Target, an IrrE N-terminal-like domain-containing protein: MKFKNAKGEKFDIEFRKPNKRFFGEDCDGYCTAKRVVINPDRTDQTQLNTIIHEVAHAFFWDKKEYEIKRYADTMSRLLYNELKWRKSIDKSKEK

Starting antibody Fv, heavy and light variable domains: VH: QVQLKESGPGLVQPSQTLSLTCTVSGFDLDYYSVNWVRQATGRGLEWMGGVNRDDIKAYNSALKSRLTITRDTSKSQVFLKMHSLQSEDTATYYCARGRDYSSHTIDGLDAWGQGTTVTVSS VL: DIQMTQSPASLSASLGETVTIECRASEDIDDFLAWYQQKPGKSPQLLIYNADVLATGVPSRFSGSGSGTQYSLKINSLQSEDVASYFCQHAVMIPQTFGGGTKLELK

Predicted structure:
């Protein structure tokens, strides 16, 4: 999957386990200048939170970790818990 | 405009302490790391250490026992202090900026000072 | 500790040639690799980061490639201003190790 931030910079979103030697075993995901990596060995709700969190870093690299965390926790609660948004059921056809 | 400038003494005697200052402008230390890198004449680059935007320090293990990096964000300055200088510490010393998207990764050193040459001699 | 092995140590090439410089990491660094150019008497400048992303203002004749433990810097159509030393660096968490460098000269 691909997206662009507000400056038009391109990013890839990859679903794969972060390298535990570099990031430890508890890493849910990370962002670089060209990619967002999301740990697929997490619940759908955790993956949604992590997607929002790391994409926010791609848009707002000048924000502190606690600000991004609060934003992602709030957005994932609103979307997943309150509004009941879920992943598409046709994802297997897309692969 | 992003700039980094190293300043300090050019000549230091053996066993003395080196003190260098990196003065930055055009960016905020609250959002970028600053790293110290040195290069002896005709040699490769050696990462010495750095301080990130959360004031977390990291040091090259070979230098850790005699190296201290600190910063003053209100003055836009990063400091290097290295004790017990020897002749093999003669080098050009650079400060360089790294971007932290999060606390996990750095995209390389995207802006460098022009360097300051330090000679260790009697 | 991650070791960076760079080859060749020196290189002579003619204007207009394509040159390739290699960098090998002692373990998989997941594209956390940067390339720097240092012209004689100047400070290093970032060319490429994340293995294949050009830094701002770098000419498109420079390109990076590779993955895992093997990475390359390629210079197409060599120009006289490309006479420099080139260094790779792993950038995992905190930059720790540079390659030994490659000195590029004109024939």
């Amino acid at each position: 999957m691909k997206f662009k931030n507000a400056k038009g910079e391109k990013f890839d979103i990859e679903f794969r386990k972060p390298n535990k030697r570099f990031f430890g075993e508890d890493c849910d995901g990370y962002c670089t200048a060209k990619r967002v990596v999301i740990n697929p060995d997490r619940t759908d709700q955790t993956q949604l939170n992590t997607i929002i969190h790391e994409v926010a870093h791609a848009f707002f690299w000048d924000k502190k970790e606690y600000e991004i965390k609060r934003y992602a926790d709030t957005m994932s609660r609103l979307l997943y818990n309150e509004l009941k948004w879920r992943k598409s059921i046709d994802k297997s056809k897309e692969k | 405009q992003v700039q980094l400038k190293e300043s300090g003494p050019g000549l230091v005697q053996p066993s003395q302490t080196l003190s260098l200052t990196c003065t930055v402008s055009g960016f905020d230390l609250d959002y970028y790391s600053v790293n110290w890198v040195r290069q002896a004449t005709g040699r490769g680059l050696e990462w010495m250490g750095g301080v990130n935007r959360d004031d977390i320090k990291a040091y090259n293990s070979a230098l850790k026992s005699r190296l201290t990096i600190t910063r003053d964000t209100s003055k836009s300055q990063v400091f290097l202090k290295m004790h017990s200088l020897q002749s093999e510490d003669t080098a050009t010393y650079y400060c360089a900026r790294g971007r932290d998207y999060s606390s996990h990764t750095i995209d390389g050193l995207d802006a460098w000072g022009q360097g300051t040459t330090v000679t260790v001699s009697s | 500790d991650i070791q960076m092995t760079q080859s060749p140590a020196s290189l002579s090439a003619s204007l207009g040639e394509t040159v390739t410089i290699e960098c090998r990491a002692s373990e998989d660094i997941d594209d956390f690799l940067a390339w720097y150019q240092q012209k004689p008497g100047k400070s290093p400048q970032l060319l490429i980061y994340n293995a294949d992303v050009l830094a701002t203002g770098v000419p498109s004749r420079f390109s990076g490639s590779g993955s895992g433990t093997q990475y390359s810097l390629k210079i197409n159509s060599l120009q006289s201003e490309d006479v420099a030393s080139y260094f790779c660096q792993h950038a995992v968490m905190i930059p720790q190790t540079f390659g030994g460098g490659t000195k590029l000269e004109l024939k």

The heavy chain sits against target His57, Trp61 and Asp62, with its CDR-H3 reaching across Cys31, Thr32 and Ala33. The light chain meets target Phe22, Tyr30 and a basic group comprising Arg16, Arg21, Lys34 and Arg35. Below, antibody residues are labelled heavy or light, and unlabelled residues belong to the target. Numbering runs sequentially along each chain and follows no antibody scheme.

All structures and mutational effects here come from computation, with none measured experimentally. Each trial is compared with the working design, the best so far.

Trial 1 combines heavy p.Tyr101Phe with light p.Asp30Trp. The CDR-H3 tyrosine packs against Cys31, Thr32, Ala33 and Trp61, while the CDR-L1 aspartate forms salt bridges with Arg16 and Arg35 and a hydrogen bond with Tyr30. The modelled interface deteriorates, and no reliable pose emerges. Replacing a well-paired charge with a bulky indole seems more disruptive than removing a hydroxyl, but the two effects cannot be separated.

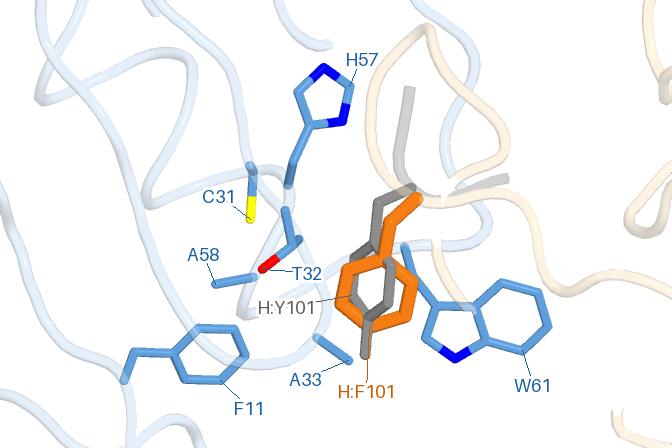
Heavy p.Tyr101Phe near Cys31, Thr32, Ala33 and Trp61, with the old side chain gray, the new one orange and target residues blue. The close-ups each come from a single predicted structure, whose polar contacts are dashed; the discussion ignores those that don't recur across predictions.

Trial 2 makes heavy p.Tyr31Phe/p.Tyr101Lys/p.Asp107Tyr. Besides the tyrosine just described, it replaces a CDR-H1 residue resting on Asp62 and a CDR-H3 residue touching Ala33. The computed result is essentially unchanged, and the starting design stays. Heavy Phe31 still meets Asp62, heavy Lys101 lies along His57 and Trp61, and heavy Tyr107 covers Thr32 and Ala33. The new tyrosine may make up for packing that the lysine gives up.

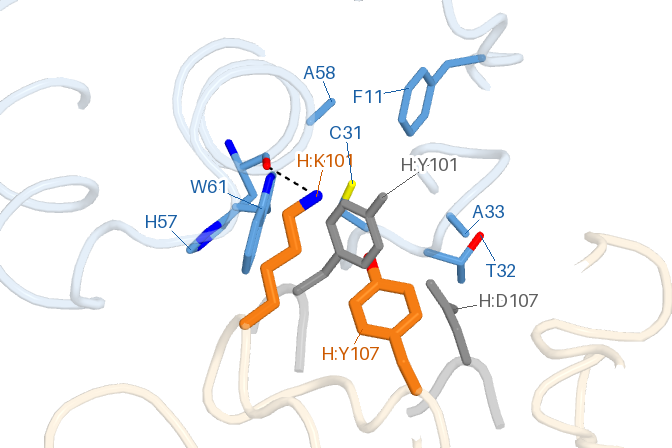
Heavy p.Tyr101Lys/p.Asp107Tyr around Thr32, Ala33, His57 and Trp61.

In trial 3, heavy p.Thr105Val accompanies light p.Val53Ile. The threonine touches Phe23 and hydrogen-bonds to the Cys31 backbone, and the CDR-L2 valine rests against Lys34. The modelled interface improves, so both mutations enter the working design. Heavy Val105 keeps Phe23 but cannot make the hydrogen bond, and heavy His104 loses its contact with Phe23. Light Ile53 reaches Ala33 as well as Lys34, and this extra nonpolar coverage may outweigh the losses.

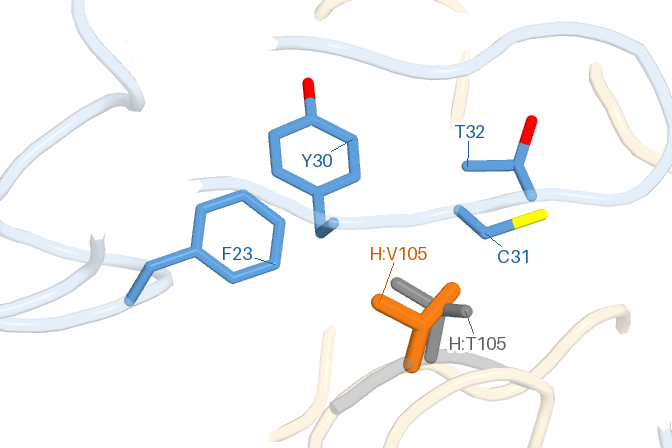
Heavy p.Thr105Val beside Phe23, Tyr30, Cys31 and Thr32.

Trial 4 pairs heavy p.Tyr31Phe, where the tyrosine now touches Asp62 and Lys64, with light p.Ile53Glu, over Ala33 and Lys34. This is computed to be unfavorable. Heavy Phe31 lies against Trp61, Asp62 and Lys63. Light Glu53 gains a salt bridge to Lys34, but light Asp31 loses its own, and light Asp30 loses the one to Arg35. An added acid may merely compete for a lysine that already has partners.

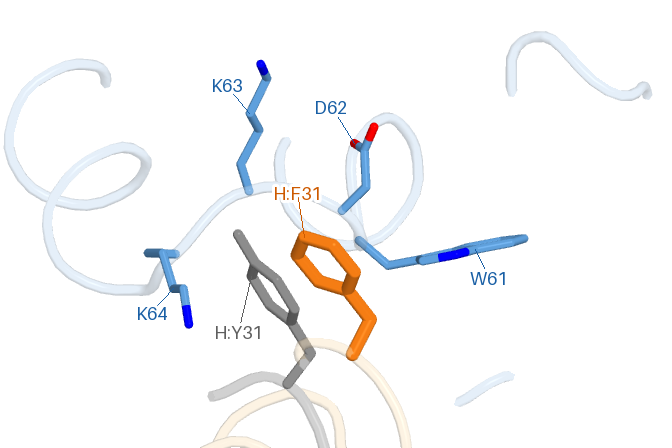
Heavy p.Tyr31Phe among Trp61, Asp62, Lys63 and Lys64.

Trial 5, heavy p.Tyr32Glu/p.Arg99Tyr, changes two residues that pack against Trp61, one each from CDR-H1 and CDR-H3. The modelled interface deteriorates. The glutamate finds no stable partner, and the new tyrosine only grazes Trp61. The pose also moves, taking heavy Tyr101 off Cys31 and Thr32. Packing around the tryptophan probably helps hold the whole heavy chain in place.

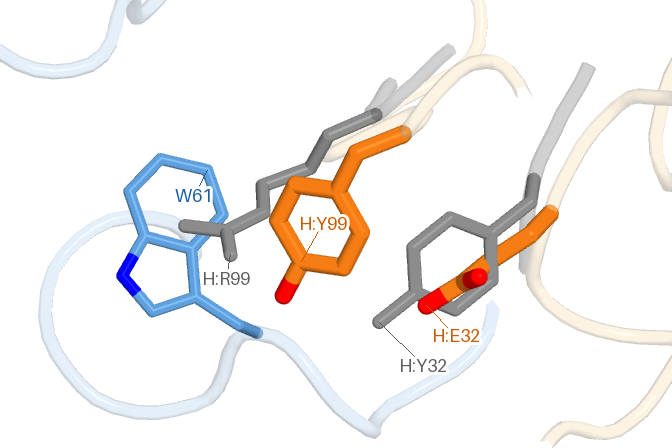
Heavy p.Tyr32Glu/p.Arg99Tyr next to Trp61.

Trial 6 introduces heavy p.Tyr31His and light p.Ala51Trp. The tyrosine contacts Asp62 and Lys64, whereas the CDR-L2 alanine hardly reaches Lys34. The pair is computed to be unfavorable. Heavy His31 hydrogen-bonds to the Asp62 backbone, but light Trp51 only brushes Arg35. Its bulk may disturb its neighbors, since light Asp30 and light Asp31 each lose a salt bridge and light Asn50 trades its bond to Lys34 for one to Thr32.

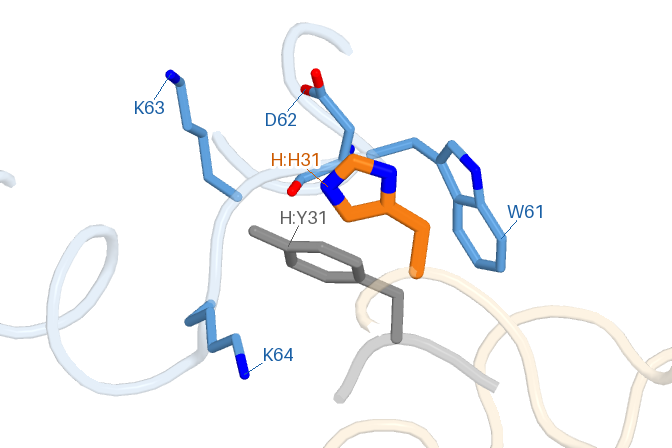
Heavy p.Tyr31His near Trp61, Asp62 and Lys64.

For trial 7, heavy p.Ser102Leu joins light p.Asp31Trp. The CDR-H3 serine lightly touches Tyr30, Cys31, Glu54 and His57, and the CDR-L1 aspartate forms salt bridges with Lys34 and Arg35. Here the modelled interface deteriorates. Heavy Leu102 packs against His57 and Glu65, and light Trp31 against Arg35. That packing apparently does not repay the lost charge pairs, which include the one between light Asp30 and Arg35.

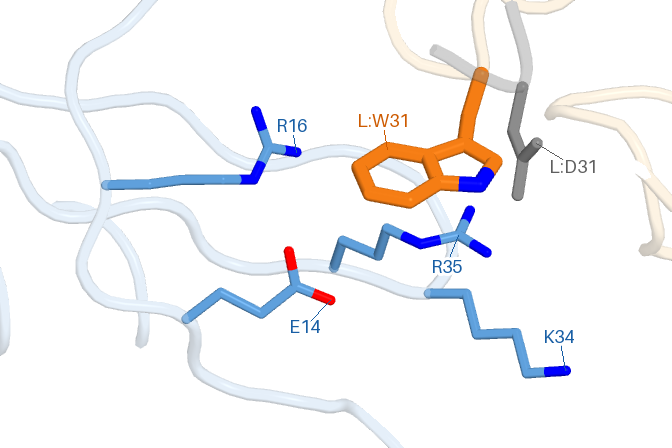
Light p.Asp31Trp beside Lys34 and Arg35.

Trial 8 combines heavy p.Arg53Phe with light p.Ile29Leu/p.Asp30Ile. The CDR-H2 arginine hydrogen-bonds to the Trp61 backbone, the isoleucine grazes Phe22, and the aspartate engages Arg16, Tyr30 and Arg35. The combination is computed to be strongly unfavorable, with no dependable pose. Nonpolar replacements remove polar anchors from both chains at once, which is the likely cause.

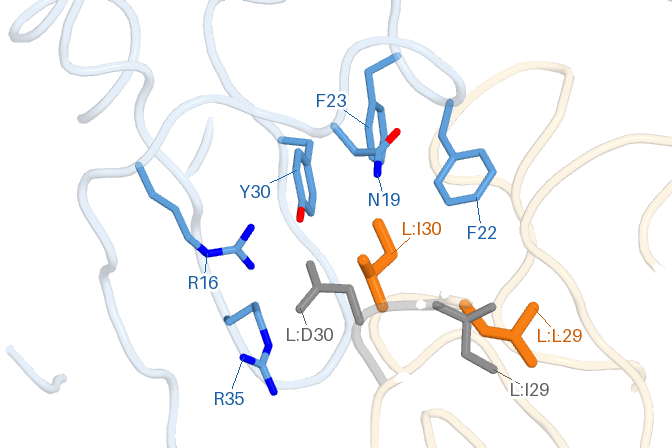
Light p.Ile29Leu/p.Asp30Ile near Arg16, Phe22, Tyr30 and Arg35.

Trial 9 tests heavy p.Ser102Ile with light p.Val92Thr. The serine has only its faint contacts, and the CDR-L3 valine packs against Phe22. The modelled interface holds about level, and neither mutation is kept. Heavy Ile102 just reaches Gly29, while light Thr92, similar in shape to valine, preserves the Phe22 contact. Little seems to be gained or lost.

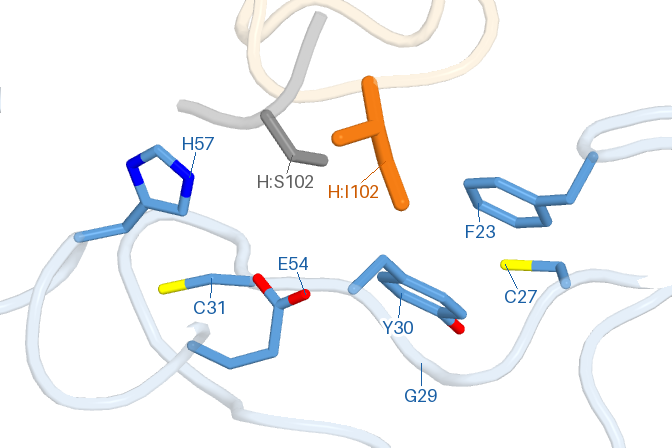
Heavy p.Ser102Ile near Gly29, Tyr30, Cys31, Glu54 and His57.

Trial 10 brings together the reversion heavy p.Val105Thr and light p.Ile94Thr/p.Pro95Leu. The valine touches Phe23, and neither CDR-L3 residue has a steady target contact. The modelled interface improves greatly, and all three are carried forward. Heavy Thr105 regains its bond to the Cys31 backbone and packs against Phe23, Tyr30 and Thr32. Light Thr94 hydrogen-bonds to the Phe22 backbone, and light Leu95 packs against that residue. Heavy His104 also returns to Phe23, although light Asp31 loses its salt bridge to Arg35. Fuller engagement of the two phenylalanines is a plausible explanation, but no single mutation can be credited.

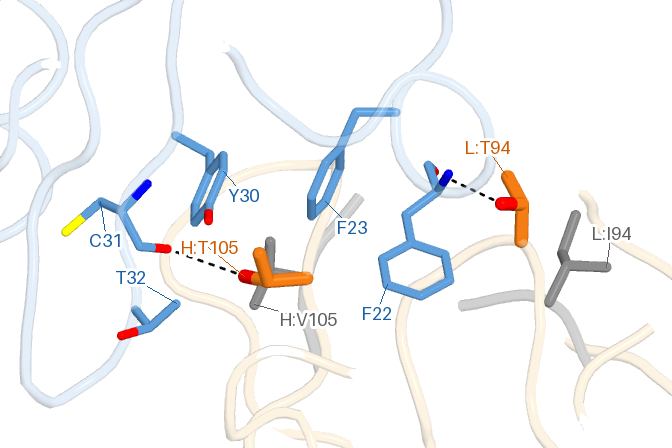
Heavy p.Val105Thr and light p.Ile94Thr around Phe22, Phe23 and Cys31.

Trial 11 makes heavy p.Asp54Lys and light p.Ile29Trp. The CDR-H2 aspartate lies close to the like-charged Glu65, and the isoleucine skims Phe22. The computed effect is strongly unfavorable. Heavy Lys54 touches Glu65 without forming a salt bridge, and light Trp29 gains no real packing. Neighboring heavy Arg53 loses its bond to Trp61, and light Asp30 its backbone bond to Arg35, suggesting that both loops are disturbed.

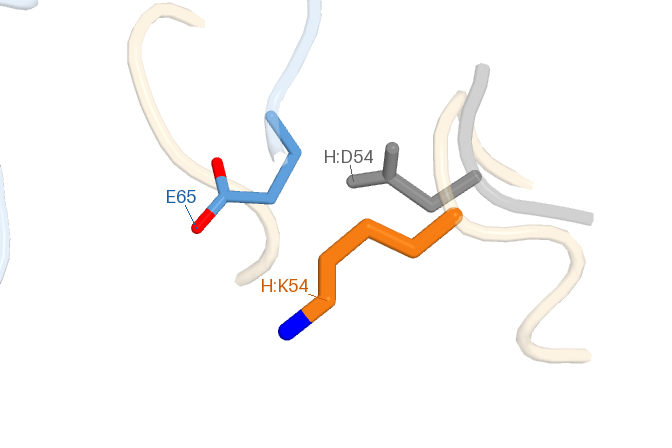
Heavy p.Asp54Lys next to Glu65.

Trial 12 joins heavy p.Thr105Val to light p.Glu27Asp/p.Phe32Leu. The threonine and the CDR-L1 phenylalanine both cover Phe23, Tyr30 and Thr32, with the threonine also bonded to Cys31. The glutamate packs against Arg21 and pairs with its charge. The modelled interface deteriorates. Heavy Val105 lacks the hydrogen bond, light Asp27 keeps only the salt bridge, and light Leu32 reaches only Thr32. Since the valine was part of a gain in trial 3, the shrunken light-chain contacts may matter more.

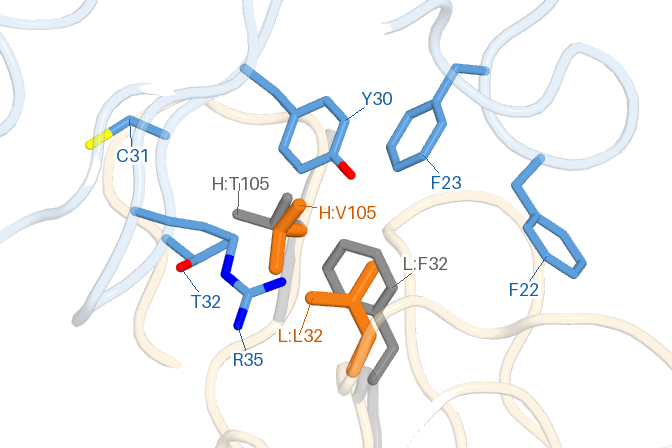
Heavy p.Thr105Val and light p.Phe32Leu near Phe23, Tyr30, Cys31 and Thr32.

Trial 13 is heavy p.Tyr101Thr/p.Ser102Ile. The tyrosine now packs against Phe11, Cys31, Thr32, Ala33, Ala58 and Trp61, while the serine remains marginal. This pair is computed to be unfavorable. Heavy Thr101 retains only Trp61, and heavy Ile102 meets His57 and Glu65. Threonine is probably too short to fill the space, and unlike in trial 2, no new aromatic residue compensates.

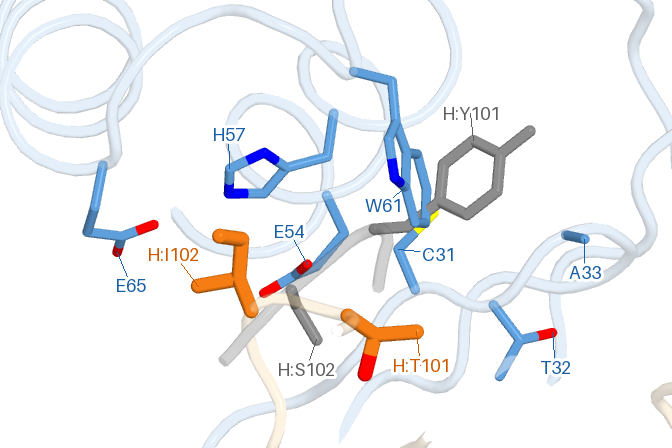
Heavy p.Tyr101Thr/p.Ser102Ile near Cys31, Thr32, His57, Trp61 and Glu65.

Trial 14 replaces two aspartates through heavy p.Asp54Tyr and light p.Asp30Leu. The first sits near Glu65, and the second engages Arg16, Tyr30 and Arg35. The modelled interface deteriorates sharply. Heavy Tyr54 hydrogen-bonds to Glu65, but light Leu30 contacts Asn19 and Phe22 in place of the polar network. Losing that network likely outweighs any relief of charge repulsion.

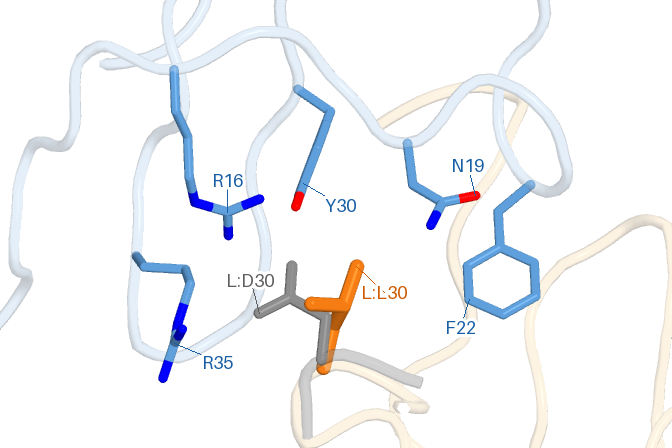
Light p.Asp30Leu among Arg16, Asn19, Phe22, Tyr30 and Arg35.

Trial 15 combines heavy p.Tyr32Met/p.Arg53Lys with light p.Phe32Tyr. The heavy residues hold Trp61 by packing and by a hydrogen bond to its backbone, respectively, and the phenylalanine covers Phe23, Tyr30 and Thr32. The changes are computed to be highly unfavorable. Heavy Met32 still touches Trp61, but heavy Lys53 loses the bond and only skims His57 and Glu65. Light Tyr32 hydrogen-bonds to Tyr30, while light Asp30 stops doing so. Even conservative substitutions can apparently upset precisely placed bonds.

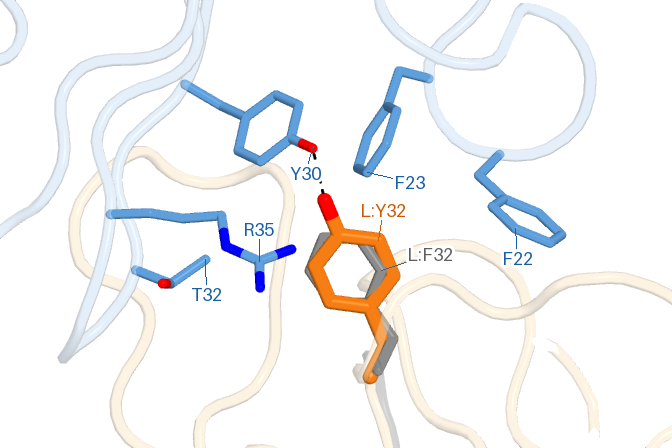
Light p.Phe32Tyr beside Phe22, Phe23, Tyr30 and Thr32.

Trial 16, light p.Glu27Asp/p.Asp30Arg, alters the acid paired with Arg21 and the one paired with Arg16 and Arg35. The modelled interface deteriorates. Light Asp27 again keeps its salt bridge without the packing. Light Arg30 finds Glu14 but puts a positive charge beside both Arg16 and Arg35, probably a poor exchange.

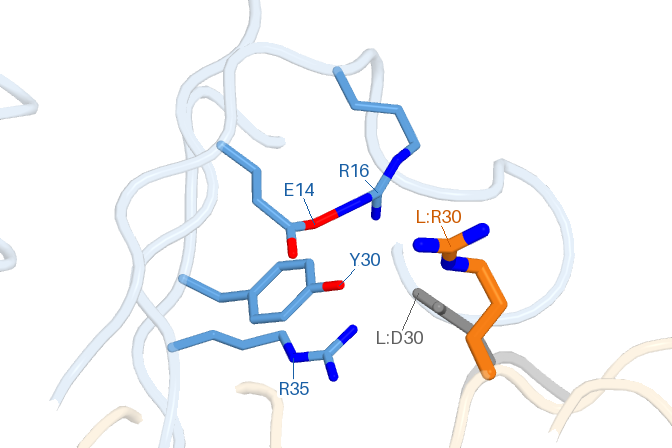
Light p.Asp30Arg near Glu14, Arg16, Tyr30 and Arg35.

Trial 17 makes light p.Asp31Gln/p.Val92Ala/p.Leu95Ala. The aspartate pairs with Lys34, the valine packs against Phe22 and Phe23, and the leucine against Phe22. Together they are computed to be unfavorable. Light Gln31 offers Lys34 only a neutral hydrogen bond, light Ala92 keeps Phe22 alone, and light Ala95 loses steady contact. New CDR-L3 hydrogen bonds to the Arg21 and Phe22 backbone seem insufficient to replace the missing charge and bulk.

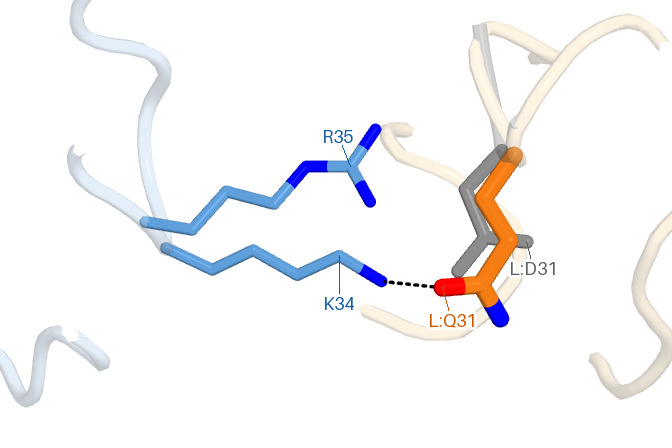
Light p.Asp31Gln beside Lys34 and Arg35.

Trial 18, heavy p.Asp100Gly/p.Ser103Pro, changes two CDR-H3 residues that have no stable contact with the target. The modelled interface improves, and both are retained. Heavy Gly100 grazes Trp61, and heavy Pro103 packs against Glu65. Between them, heavy Ser102 now packs against Tyr30 and hydrogen-bonds to Glu54 and the Cys31 backbone. Glycine's freedom and proline's rigidity may together favor a loop shape that positions this serine.

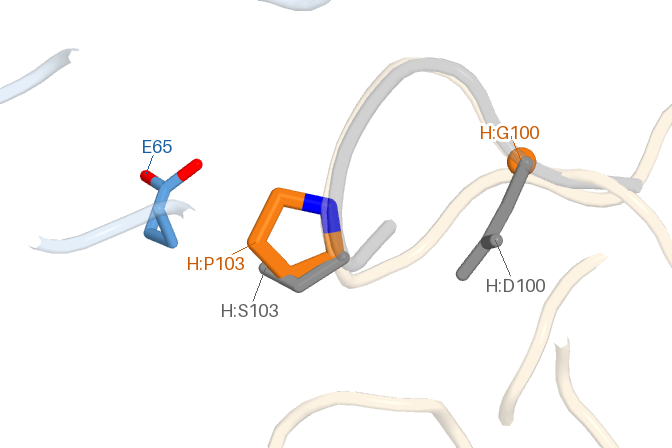
Heavy p.Asp100Gly/p.Ser103Pro with Glu65.

The best design overall carries heavy p.Asp100Gly/p.Ser103Pro and light p.Val53Ile/p.Ile94Thr/p.Pro95Leu. Its interface is confidently modelled and is predicted to be far better than the starting one.

Final sequence: VH: QVQLKESGPGLVQPSQTLSLTCTVSGFDLDYYSVNWVRQATGRGLEWMGGVNRDDIKAYNSALKSRLTITRDTSKSQVFLKMHSLQSEDTATYYCARGRGYSPHTIDGLDAWGQGTTVTVSS VL: DIQMTQSPASLSASLGETVTIECRASEDIDDFLAWYQQKPGKSPQLLIYNADILATGVPSRFSGSGSGTQYSLKINSLQSEDVASYFCQHAVMTLQTFGGGTKLELK

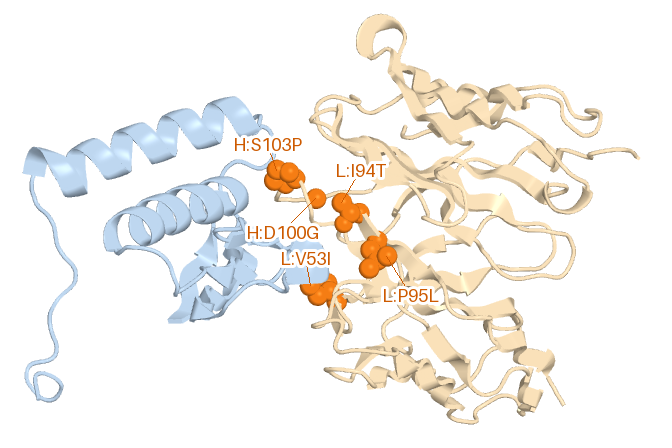
The final complex, with the target pale blue, the antibody pale orange and side chains that differ from the start shown as orange spheres.

Although mutations were always tested in groups, the predictions favor a consistent pattern. The target's basic patch calls for acids: light Asp30 for Arg16 and Arg35, light Asp31 and light Asp52 for Lys34, and light Glu27 for Arg21. Phe22 and Phe23 suit nonpolar packing from light Phe32, light Val92 and light Leu95. Trp61 is best surrounded by heavy Tyr32, heavy Arg99 and the large ring of heavy Tyr101, with heavy Arg53 bonding to its backbone. Near Cys31, the favored design uses the small hydroxyl side chains of heavy Ser102 and heavy Thr105, in a loop containing heavy Gly100 and heavy Pro103.

The predictions argue against removing the light-chain charge pairs, adding another acid beside Lys34, putting tryptophan into CDR-L1 or CDR-L2, or thinning the packing around Phe22 and Trp61. They favor keeping these anchors and building new contacts from nearby loop positions that do little at the interface.